# Editing a nanobody against a Klebsiella pneumoniae fimbrial chaperone

The target is a fimbrial biogenesis chaperone from Klebsiella pneumoniae: MPVNHAKELSWSRSGNQVIVKNPSPFYINFMFIKVNGQSLIMKDKNFVAPFSSASYALPSTNGGKVEWKIINDMGGQSDLYQSSL

The starting nanobody, numbered sequentially along its chain: QVQLVESGGGSVQAGGSLRLSCAASGSISSLFLMGWFRQAPGKEREGVAALITSSGKTYYANSVKGRFTVSLDNAKNTVYLQMNSLKPEDTALYYCAALDIPSAGPTTGGSVDYWGQGTQVTVSA

Backbone model:
Amino acid sequence: MPVNHAKELSWSRSGNQVIVKNPSPFYINFMFIKVNGQSLIMKDKNFVAPFSSASYALPSTNGGKVEWKIINDMGGQSDLYQSSL
Amino acid sequence: QVQLVESGGGSVQAGGSLRLSCAASGSISSLFLMGWFRQAPGKEREGVAALITSSGKTYYANSVKGRFTVSLDNAKNTVYLQMNSLKPEDTALYYCAALDIPSAGPTTGGSVDYWGQGTQVTVSA
């Protein structure tokens, strides 16, 4: 179940980008991703495939907190997850 | 640069076992995840099993859980896929794959940093 693994996403920063890595065998579909309270522009990249990564332009902030919600199996939103960058 | 070389594929009857190996070489100290994908003829490539290299935590697709085991031998830099109770629907080209910790540059949400060449597994009824 994708929601069971949403908390296990690995987040990192590289230069002006934030990178998410999905260690799970499920597609993870994002409702939103925020860094320091600011939503990332995902365009058509609102997902990360199994065992894969995605990257997003970082809104000009140093350090921070990433927060995200995913679209659960029922088409609704998950709990809010958060991690440090 | 990381190179991944698979081996261990072959033909086996349903109910049999095979062990796939994937030897990793090059700049491998920064790998985050190593694992296996497979692609059956006419189908999309799908994730099978993977592990996080630092913790050893493993992940399995529902279709293989309980039958397949992924493991890592750090001394040999080799990830294994032990496949037991094989079924005809497991027939596919199996690919080793890895994700790196350092930036891989812009991605589209489906990026894998390194792929092997693939090894064929054929399971006959």
């Amino acid at each position: 179940m994708p929601v069971n693994h949403a908390k296990e996403l690995s987040w990192s920063r590289s230069g002006n980008q934030v990178i998410v890595k999905n260690p799970s065998p499920f597609y993870i579909n994002f409702m939103f991703i925020k860094v320091n309270g600011q939503s990332l522009i995902m365009k058509d990249k609102n997902f990360v495939a199994p065992f894969s990564s995605a990257s997003y332009a970082l809104p000009s902030t140093n350090g921070g907190k990433v927060e995200w919600k995913i679209i659960n199996d029922m088409g609704g939103q998950s709990d809010l997850y958060q991690s440090s960058l | 640069q990381v190179q991944l070389v698979e081996s261990g594929g072959g033909s086996v009857q349903a109910g049999g076992s095979l062990r796939l190996s994937c030897a990793a070489s090059g700049s491998i100290s920064s790998l985050f995840l190593m694992g296996w994908f497979r692609q059956a003829p006419g189908k999309e490539r799908e994730g099978v099993a993977a592990l996080i290299t630092s913790s050893g935590k493993t992940y399995y697709a529902n279709s293989v859980k309980g039958r397949f085991t992924v493991s890592l031998d750090n001394a040999k830099n080799t990830v294994y896929l032990q496949m037991n109770s094989l079924k005809p629907e497991d027939t596919a080209l199996y690919y080793c794959a890895a994700l790196d910790i350092p930036s891989a540059g812009p991605t589209t949400g489906g990026s894998v940093d390194y792929w092997g060449q693939g090894t064929q597994v054929t399971v006959s009824a």

All structures and effects on binding here are computed predictions, not measurements.

## CDR3 and the edge of CDR1

What happens when the binder takes F32L, G105T and G110A together? Phe32 in CDR1 rests on the target's Ser10 and Lys21, while both CDR3 glycines only graze the target. The combination is predicted to impair binding. It yields no reliable pose, and any of the edits could be responsible.

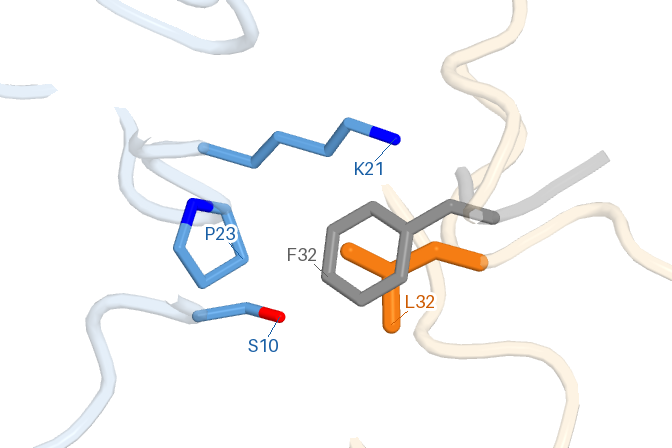
F32L near the target's Ser10, Lys21 and Pro23, with the old side chain gray, the new one orange and target residues blue. These views use one predicted model apiece and draw its polar contacts as dashes; the text counts only contacts that most of the models share.

What does one added methyl group do in S103T, where the CDR3 serine lies against the target's Ile19? The edit is predicted to be deleterious. The complex becomes uncertain, perhaps because threonine's branch crowds the site or alters the loop's preferred shape.

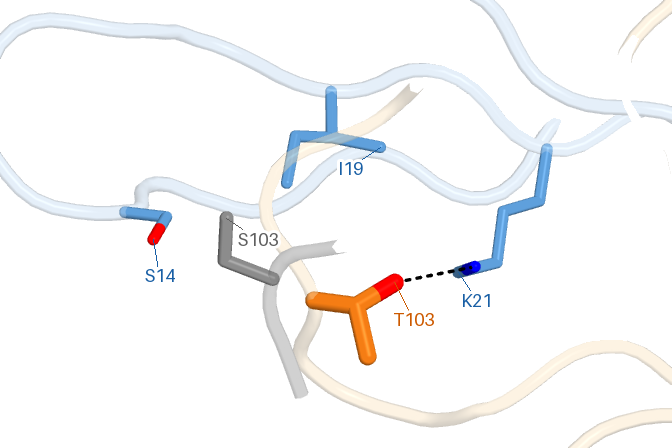
S103T beside the target's Ser14, Ile19 and Lys21.

How does the starting design respond to I101L and G110L? Ile101 brushes the target's Lys21, and Gly110 skims its Phe47, Ala49, Ser52 and Ser53. The pair is expected to reduce affinity. No clear pose emerges. Bulk in place of glycine is a plausible cause, but the edits cannot be separated.

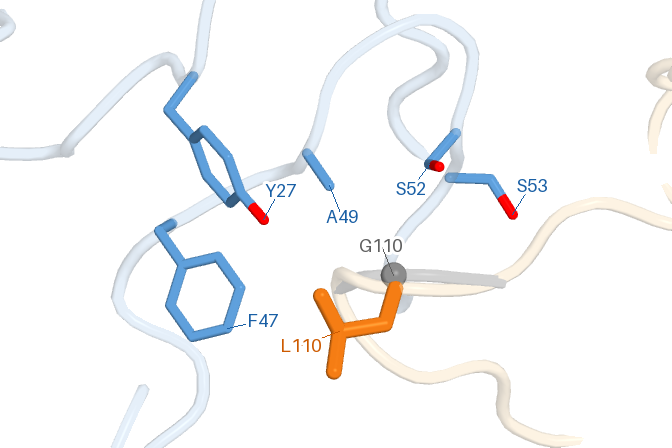
G110L among the target's Tyr27, Phe47, Ala49, Ser52 and Ser53.

What about T108K, at a threonine in faint contact with the target's Lys45 and Phe47? It is predicted to be harmful. The binder has no dependable placement, and a new positive charge near Lys45 may be unwelcome.

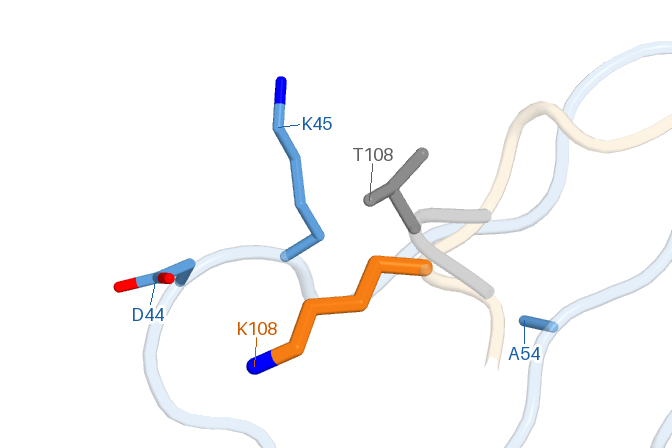
T108K near the target's Asp44, Lys45 and Ala54.

What does G110P do by itself, replacing the glycine that skims the target's Ala49 and Ser53? It is predicted to be damaging, and leaves the pose unresolved. The binder's flanking Gly109 and Ser111 form backbone hydrogen bonds with those two target residues, and proline may forbid the shape they require.

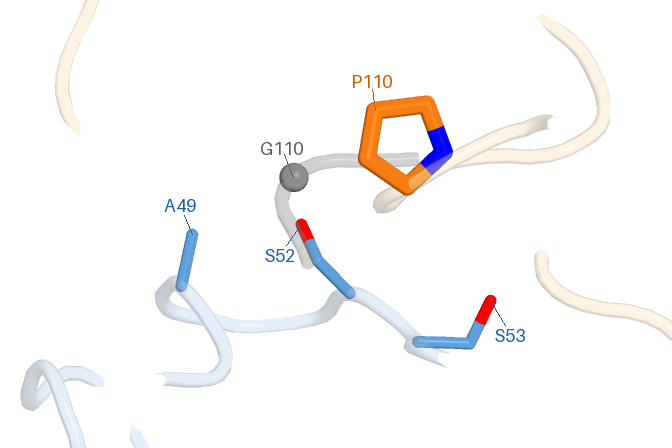
G110P overlaid on the earlier pose, with the target's Ala49, Ser52 and Ser53.

And if proline replaces the threonine beside the target's Lys45, as T108P? This is predicted to improve binding, and the variant becomes the best design so far. Pro108 packs against Lys45, and the binder's Pro106 settles on the target's Ile19, Ser53 and Ala54, although binder Thr107 loses its backbone hydrogen bond to Lys45. The ring probably steadies the loop while offering a nonpolar surface to the lysine's hydrocarbon stem.

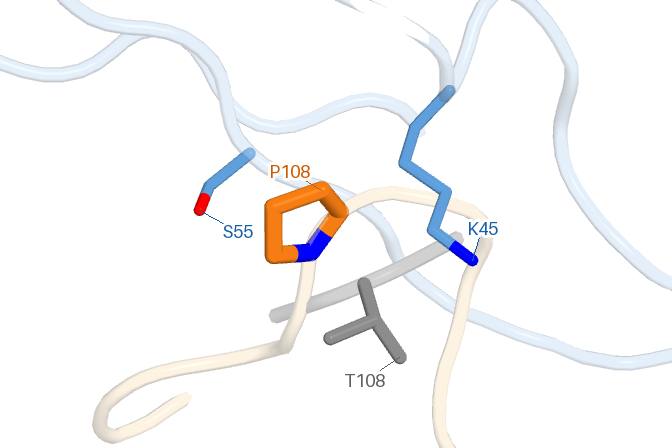
T108P with the target's Lys45 and Ser55.

Where do G105Y, T107S and P108K take this design? The binder's Gly105 has no lasting contact, Thr107 grazes target residues Ser53 to Ser55, and Pro108 leans on Lys45. The set is predicted to impair binding severely. No trustworthy pose results. Lysine at 108 already fared poorly alone, though the other edits may contribute.

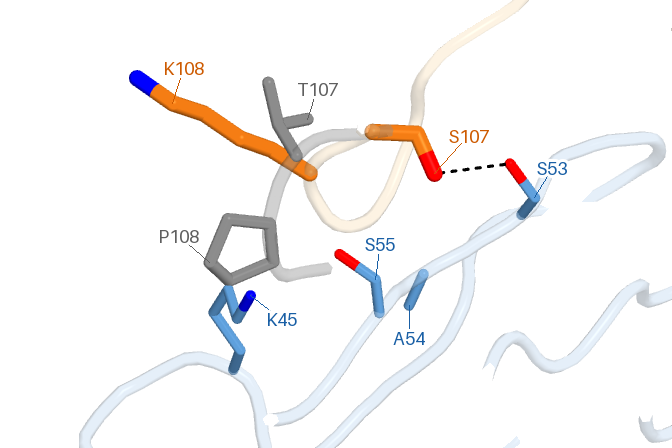
T107S and P108K near the target's Lys45, Ser53, Ala54 and Ser55.

Next, what of L99F, where a CDR3 leucine sits against the target's Phe51 and Ser52? It is expected to reduce affinity sharply. The model cannot place the binder with confidence, which suggests that the space suits leucine but not a wider, rigid ring.

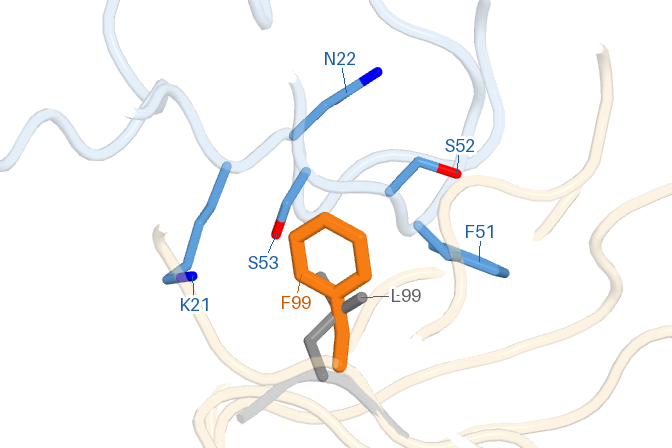
L99F overlaid on the earlier pose, with the target's Lys21, Asn22, Phe51, Ser52 and Ser53.

## Around the target's Lys21 and Pro23

What follows from T53P and D100G? The binder's Thr53 in CDR2 has no steady partner, and Asp100 hydrogen-bonds through its backbone to the target's Lys21. The pair is predicted to be beneficial, and both edits are carried forward. Pro53 stays out of contact, and Gly100 keeps the backbone bond, so that bond needs no aspartate.

Elsewhere, binder Phe32, Leu99 and Pro102 gain packing on the target's Pro23, Lys21 and Ile19, respectively, while binder Pro106 loses its recent gains. The loops seem to resettle, though neither edit can be credited alone.

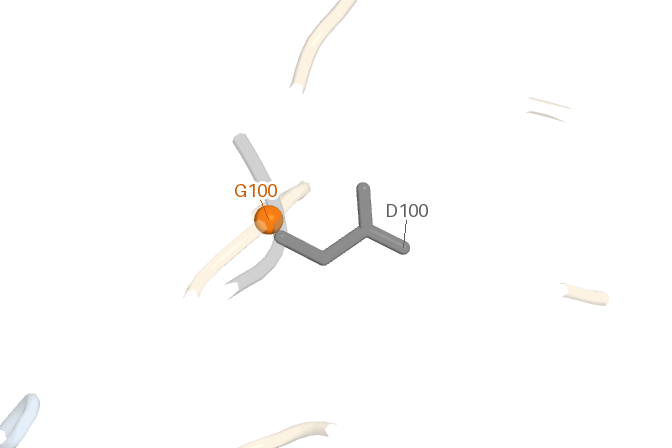
D100G, with no target residue close enough to be drawn.

How do F32L, Y59F and S111L fare? Phe32 now spans the target's Ser10, Lys21 and Pro23. Tyr59 in CDR2 covers its His5, Glu8, Pro23 to Pro25 and Phe51, and hydrogen-bonds to Glu8, while Ser111 pairs backbones with target Ser53. The edits are predicted to be highly damaging. The pose is uncertain. Phenylalanine lacks the hydroxyl that can bond to Glu8, but that is only one candidate explanation.

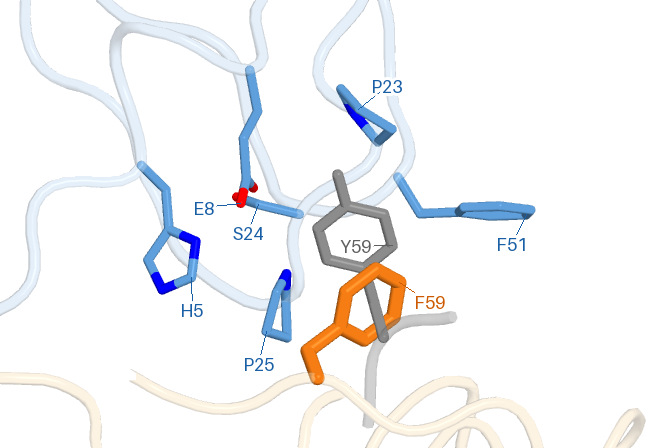
Y59F among the target's His5, Glu8, Pro23, Ser24, Pro25 and Phe51.

What about F32I, Y59R and S103M? The same aromatic residues change, on either side of the target's Pro23, along with a serine that now has no steady contact. This set is predicted to be very harmful, and produces no credible complex. Arginine could in principle pair with the target's Glu8, but giving up both rings may cost too much packing.

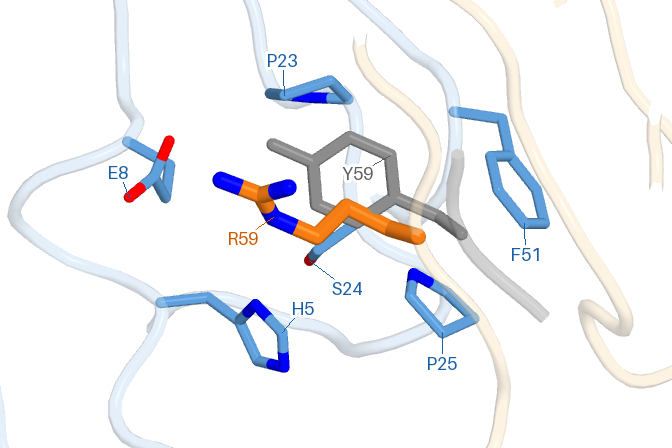
Y59R with the target's His5, Glu8, Pro23, Ser24, Pro25 and Phe51.

What is the effect of L33V, A104L and G105Y? Leu33 in CDR1 bridges the target's Pro23 and Phe51, while Ala104 and Gly105 lie lightly against its Gln17, with Gly105 also near Ser55. A large loss of affinity is expected. Val33 keeps Pro23 but no longer reaches Phe51, and neither Leu104 nor Tyr105 finds a lasting partner. Despite gains elsewhere, binder Tyr59 also leaves Phe51, so thinner packing around that ring may be part of the cost.

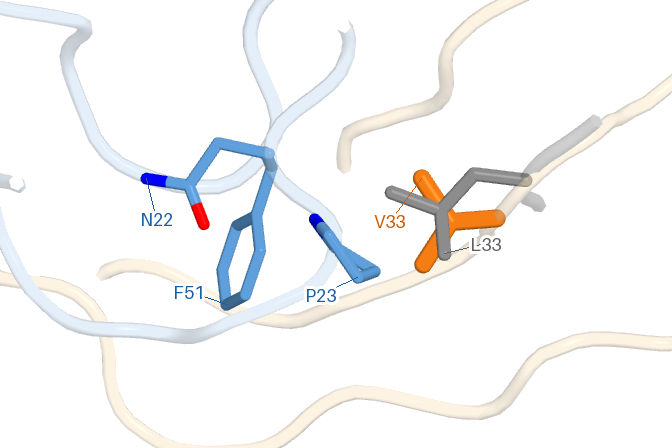
L33V beside the target's Asn22, Pro23 and Phe51.

How does the design take F32L with I52V, when the binder's Phe32 and Ile52 both press on the target's Pro23? The pair is predicted to be strongly deleterious. No firm pose is found. Both edits shrink a nonpolar side chain, which could leave Pro23 poorly covered.

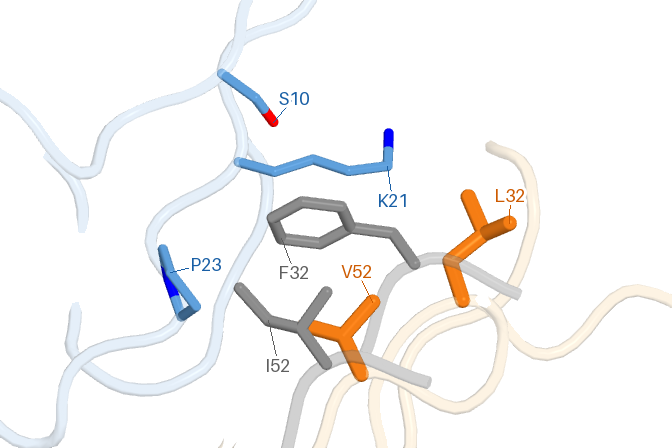
F32L and I52V around the target's Ser10, Lys21 and Pro23.

And F32W, together with T107S and P108E? Besides Phe32's patch, this involves Thr107, whose backbone bonds to the target's Ser55, and Pro108, which rests on its Lys45. Binding is predicted to be greatly impaired. Trp32 keeps Lys21 and Pro23 but loses Ser10, Ser107 lies against the target's Tyr56, and Glu108 scarcely meets Lys45 despite their opposite charges. Binder Tyr59 also loses the target's His5, Pro25 and Phe51, suggesting that the whole binder shifts.

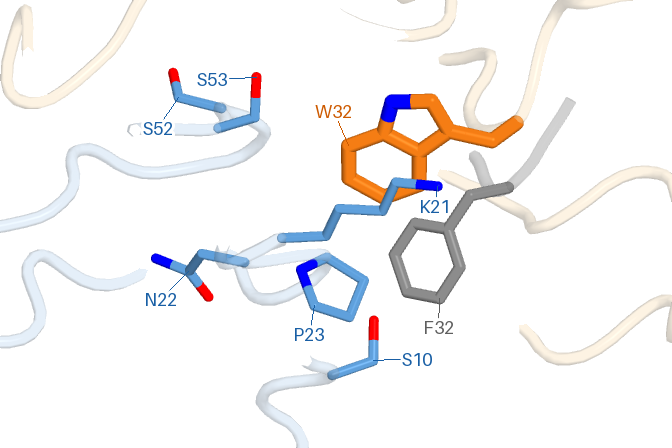
F32W with the target's Ser10, Lys21, Asn22, Pro23, Ser52 and Ser53.

## Along the target's Phe51 to Ser55 strand

What do I101L, P102N and A104T bring to CDR3? Ile101 has no steady contact, Pro102 packs on the target's Ile19, and Ala104 brushes its Gln17. They are expected to enhance affinity, and all three join the best design so far. Leu101 makes a backbone hydrogen bond to Lys21, replacing that of Gly100. Asn102 has no stable partner, and Thr104 lightly touches the target's Ser14, Ile19, Ser53 and Ser55.

The binder's Ser103 and Gly105 gain hydrogen bonds to target Ser53, though Tyr59 and Leu99 give up some packing. Removing the proline may let the loop lie closer along the strand, but no variant isolates that effect. Leu101 also appeared in the unfavorable pair with G110L, so an edit cannot be judged by its company.

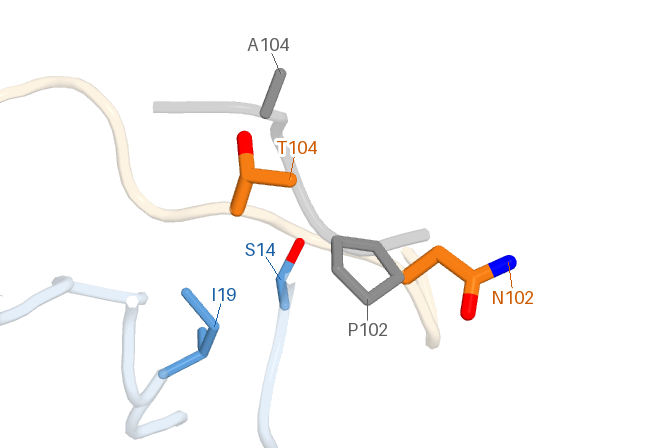
A104T and P102N near the target's Ser14 and Ile19, with the old binder overlaid on the new pose.

What comes of L33F and G100Q, with Leu33 between the target's Pro23 and Phe51, and Gly100 just grazing Lys21? They are predicted to be very damaging. The binder's position becomes unclear. Both add bulk, so crowding is a reasonable guess.

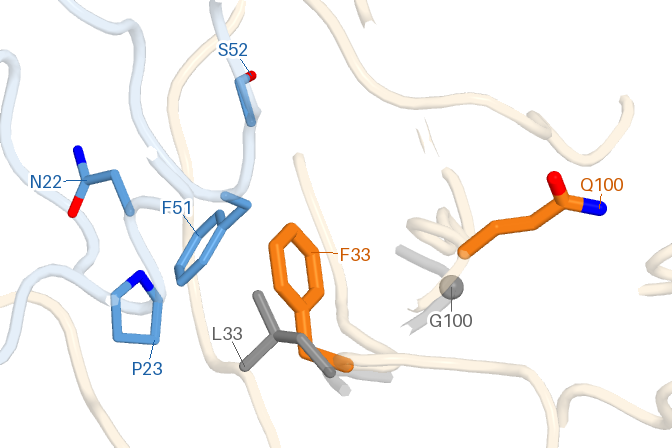
L33F and G100Q with the target's Asn22, Pro23, Phe51 and Ser52.

How does G110P behave in this loop, paired with V112A? Gly110 skims the target's Ala49 and Ser52 to Ala54, and Val112 brushes its Phe51 and Ser52. The pair is expected to reduce affinity greatly. Pro110 packs on the target's Tyr27 and Ala49, while Ala112 loses touch. Binder Tyr59 loses its hydrogen bond to Glu8, and Leu99 leaves Phe51. The new packing may come at the price of displacing established contacts.

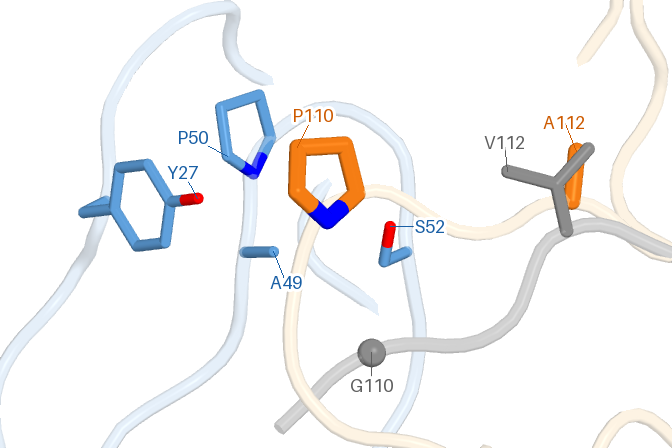
G110P and V112A near the target's Tyr27, Ala49, Pro50 and Ser52, with the old binder overlaid on the new pose.

What happens with L33A and T104A, at the leucine spanning the target's Pro23 and Phe51 and the threonine near its Ile19? The result is predicted to be severely deleterious. Ala33 keeps only Phe51. Ala104 packs on the target's Ile19 and Ser53 to Ser55, but binder Ser103 and Gly105 lose hydrogen bonds to that strand. Those bonds and the cover over Pro23 may matter more than the contacts gained.

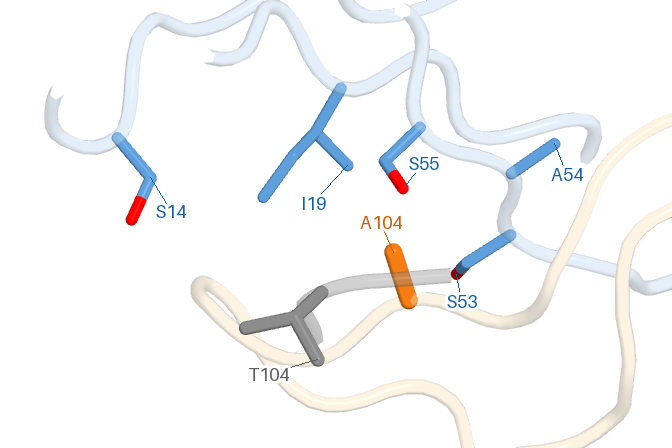
T104A among the target's Ser14, Ile19, Ser53, Ala54 and Ser55.

What about F32S and P108M, which replace the ring over the target's Ser10, Lys21 and Pro23 and the proline on its Lys45? They are predicted to be extremely harmful. No convincing pose remains. Serine offers little packing surface and methionine lacks proline's rigidity, so either could be responsible.

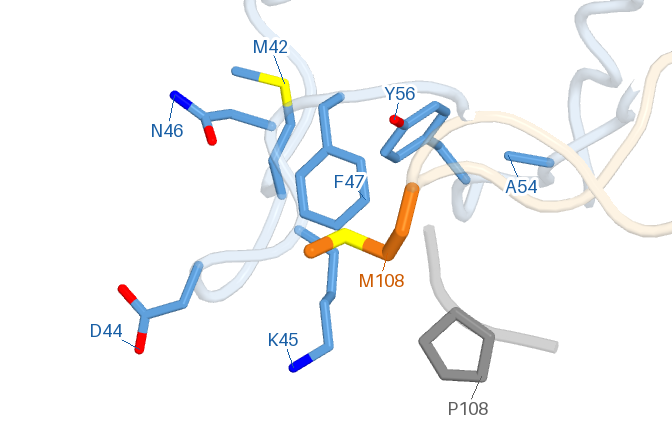
P108M overlaid on the earlier pose, with target residues including Asp44, Lys45, Phe47 and Tyr56.

## The whole interface

The best design overall carries T53P, D100G, I101L, P102N, A104T and T108P. It is predicted to bind far better than the start, with moderate confidence in the modelled interface.

Its sequence is: QVQLVESGGGSVQAGGSLRLSCAASGSISSLFLMGWFRQAPGKEREGVAALIPSSGKTYYANSVKGRFTVSLDNAKNTVYLQMNSLKPEDTALYYCAALGLNSTGPTPGGSVDYWGQGTQVTVSA

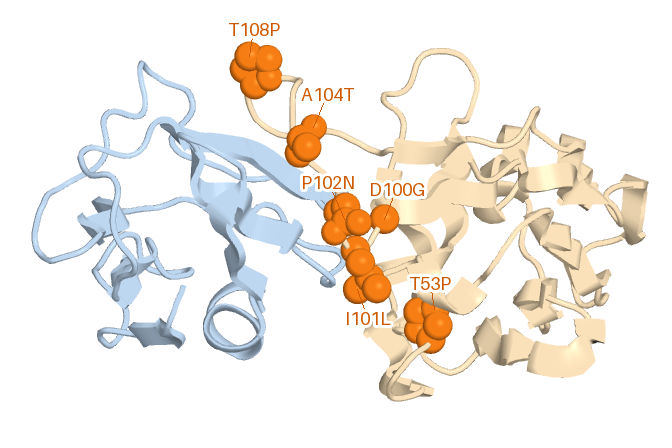
The final complex, with the target pale blue, the binder pale orange and side chains that differ from the start as orange spheres.

What does this target want from a binder? The predictions favor closely fitted nonpolar cover over its Pro23 and Phe51, supplied by the binder's Phe32, Leu33, Phe37, Ala50, Ile52 and Leu99. They favor leucine over phenylalanine at 99. Every variant changing 32 or 33 fares worse, though always alongside other edits. The target's Glu8 is met by a salt bridge from Lys57 and a hydrogen bond from Tyr59, whose ring also covers the Pro23 to Pro25 loop.

In CDR3, shape seems to count most. The backbones of Leu101, Gly105, Gly109 and Ser111 hydrogen-bond to the target's Lys21, Ser55, Ala49 and Ser53, and Ser103 also bonds to Ser53. The predictions favor a small serine at 103, glycine at 105 and 110, and proline at 108 against the target's Lys45. They argue against lysine at 108, proline at 110, and added bulk where the loop runs along the target's strand.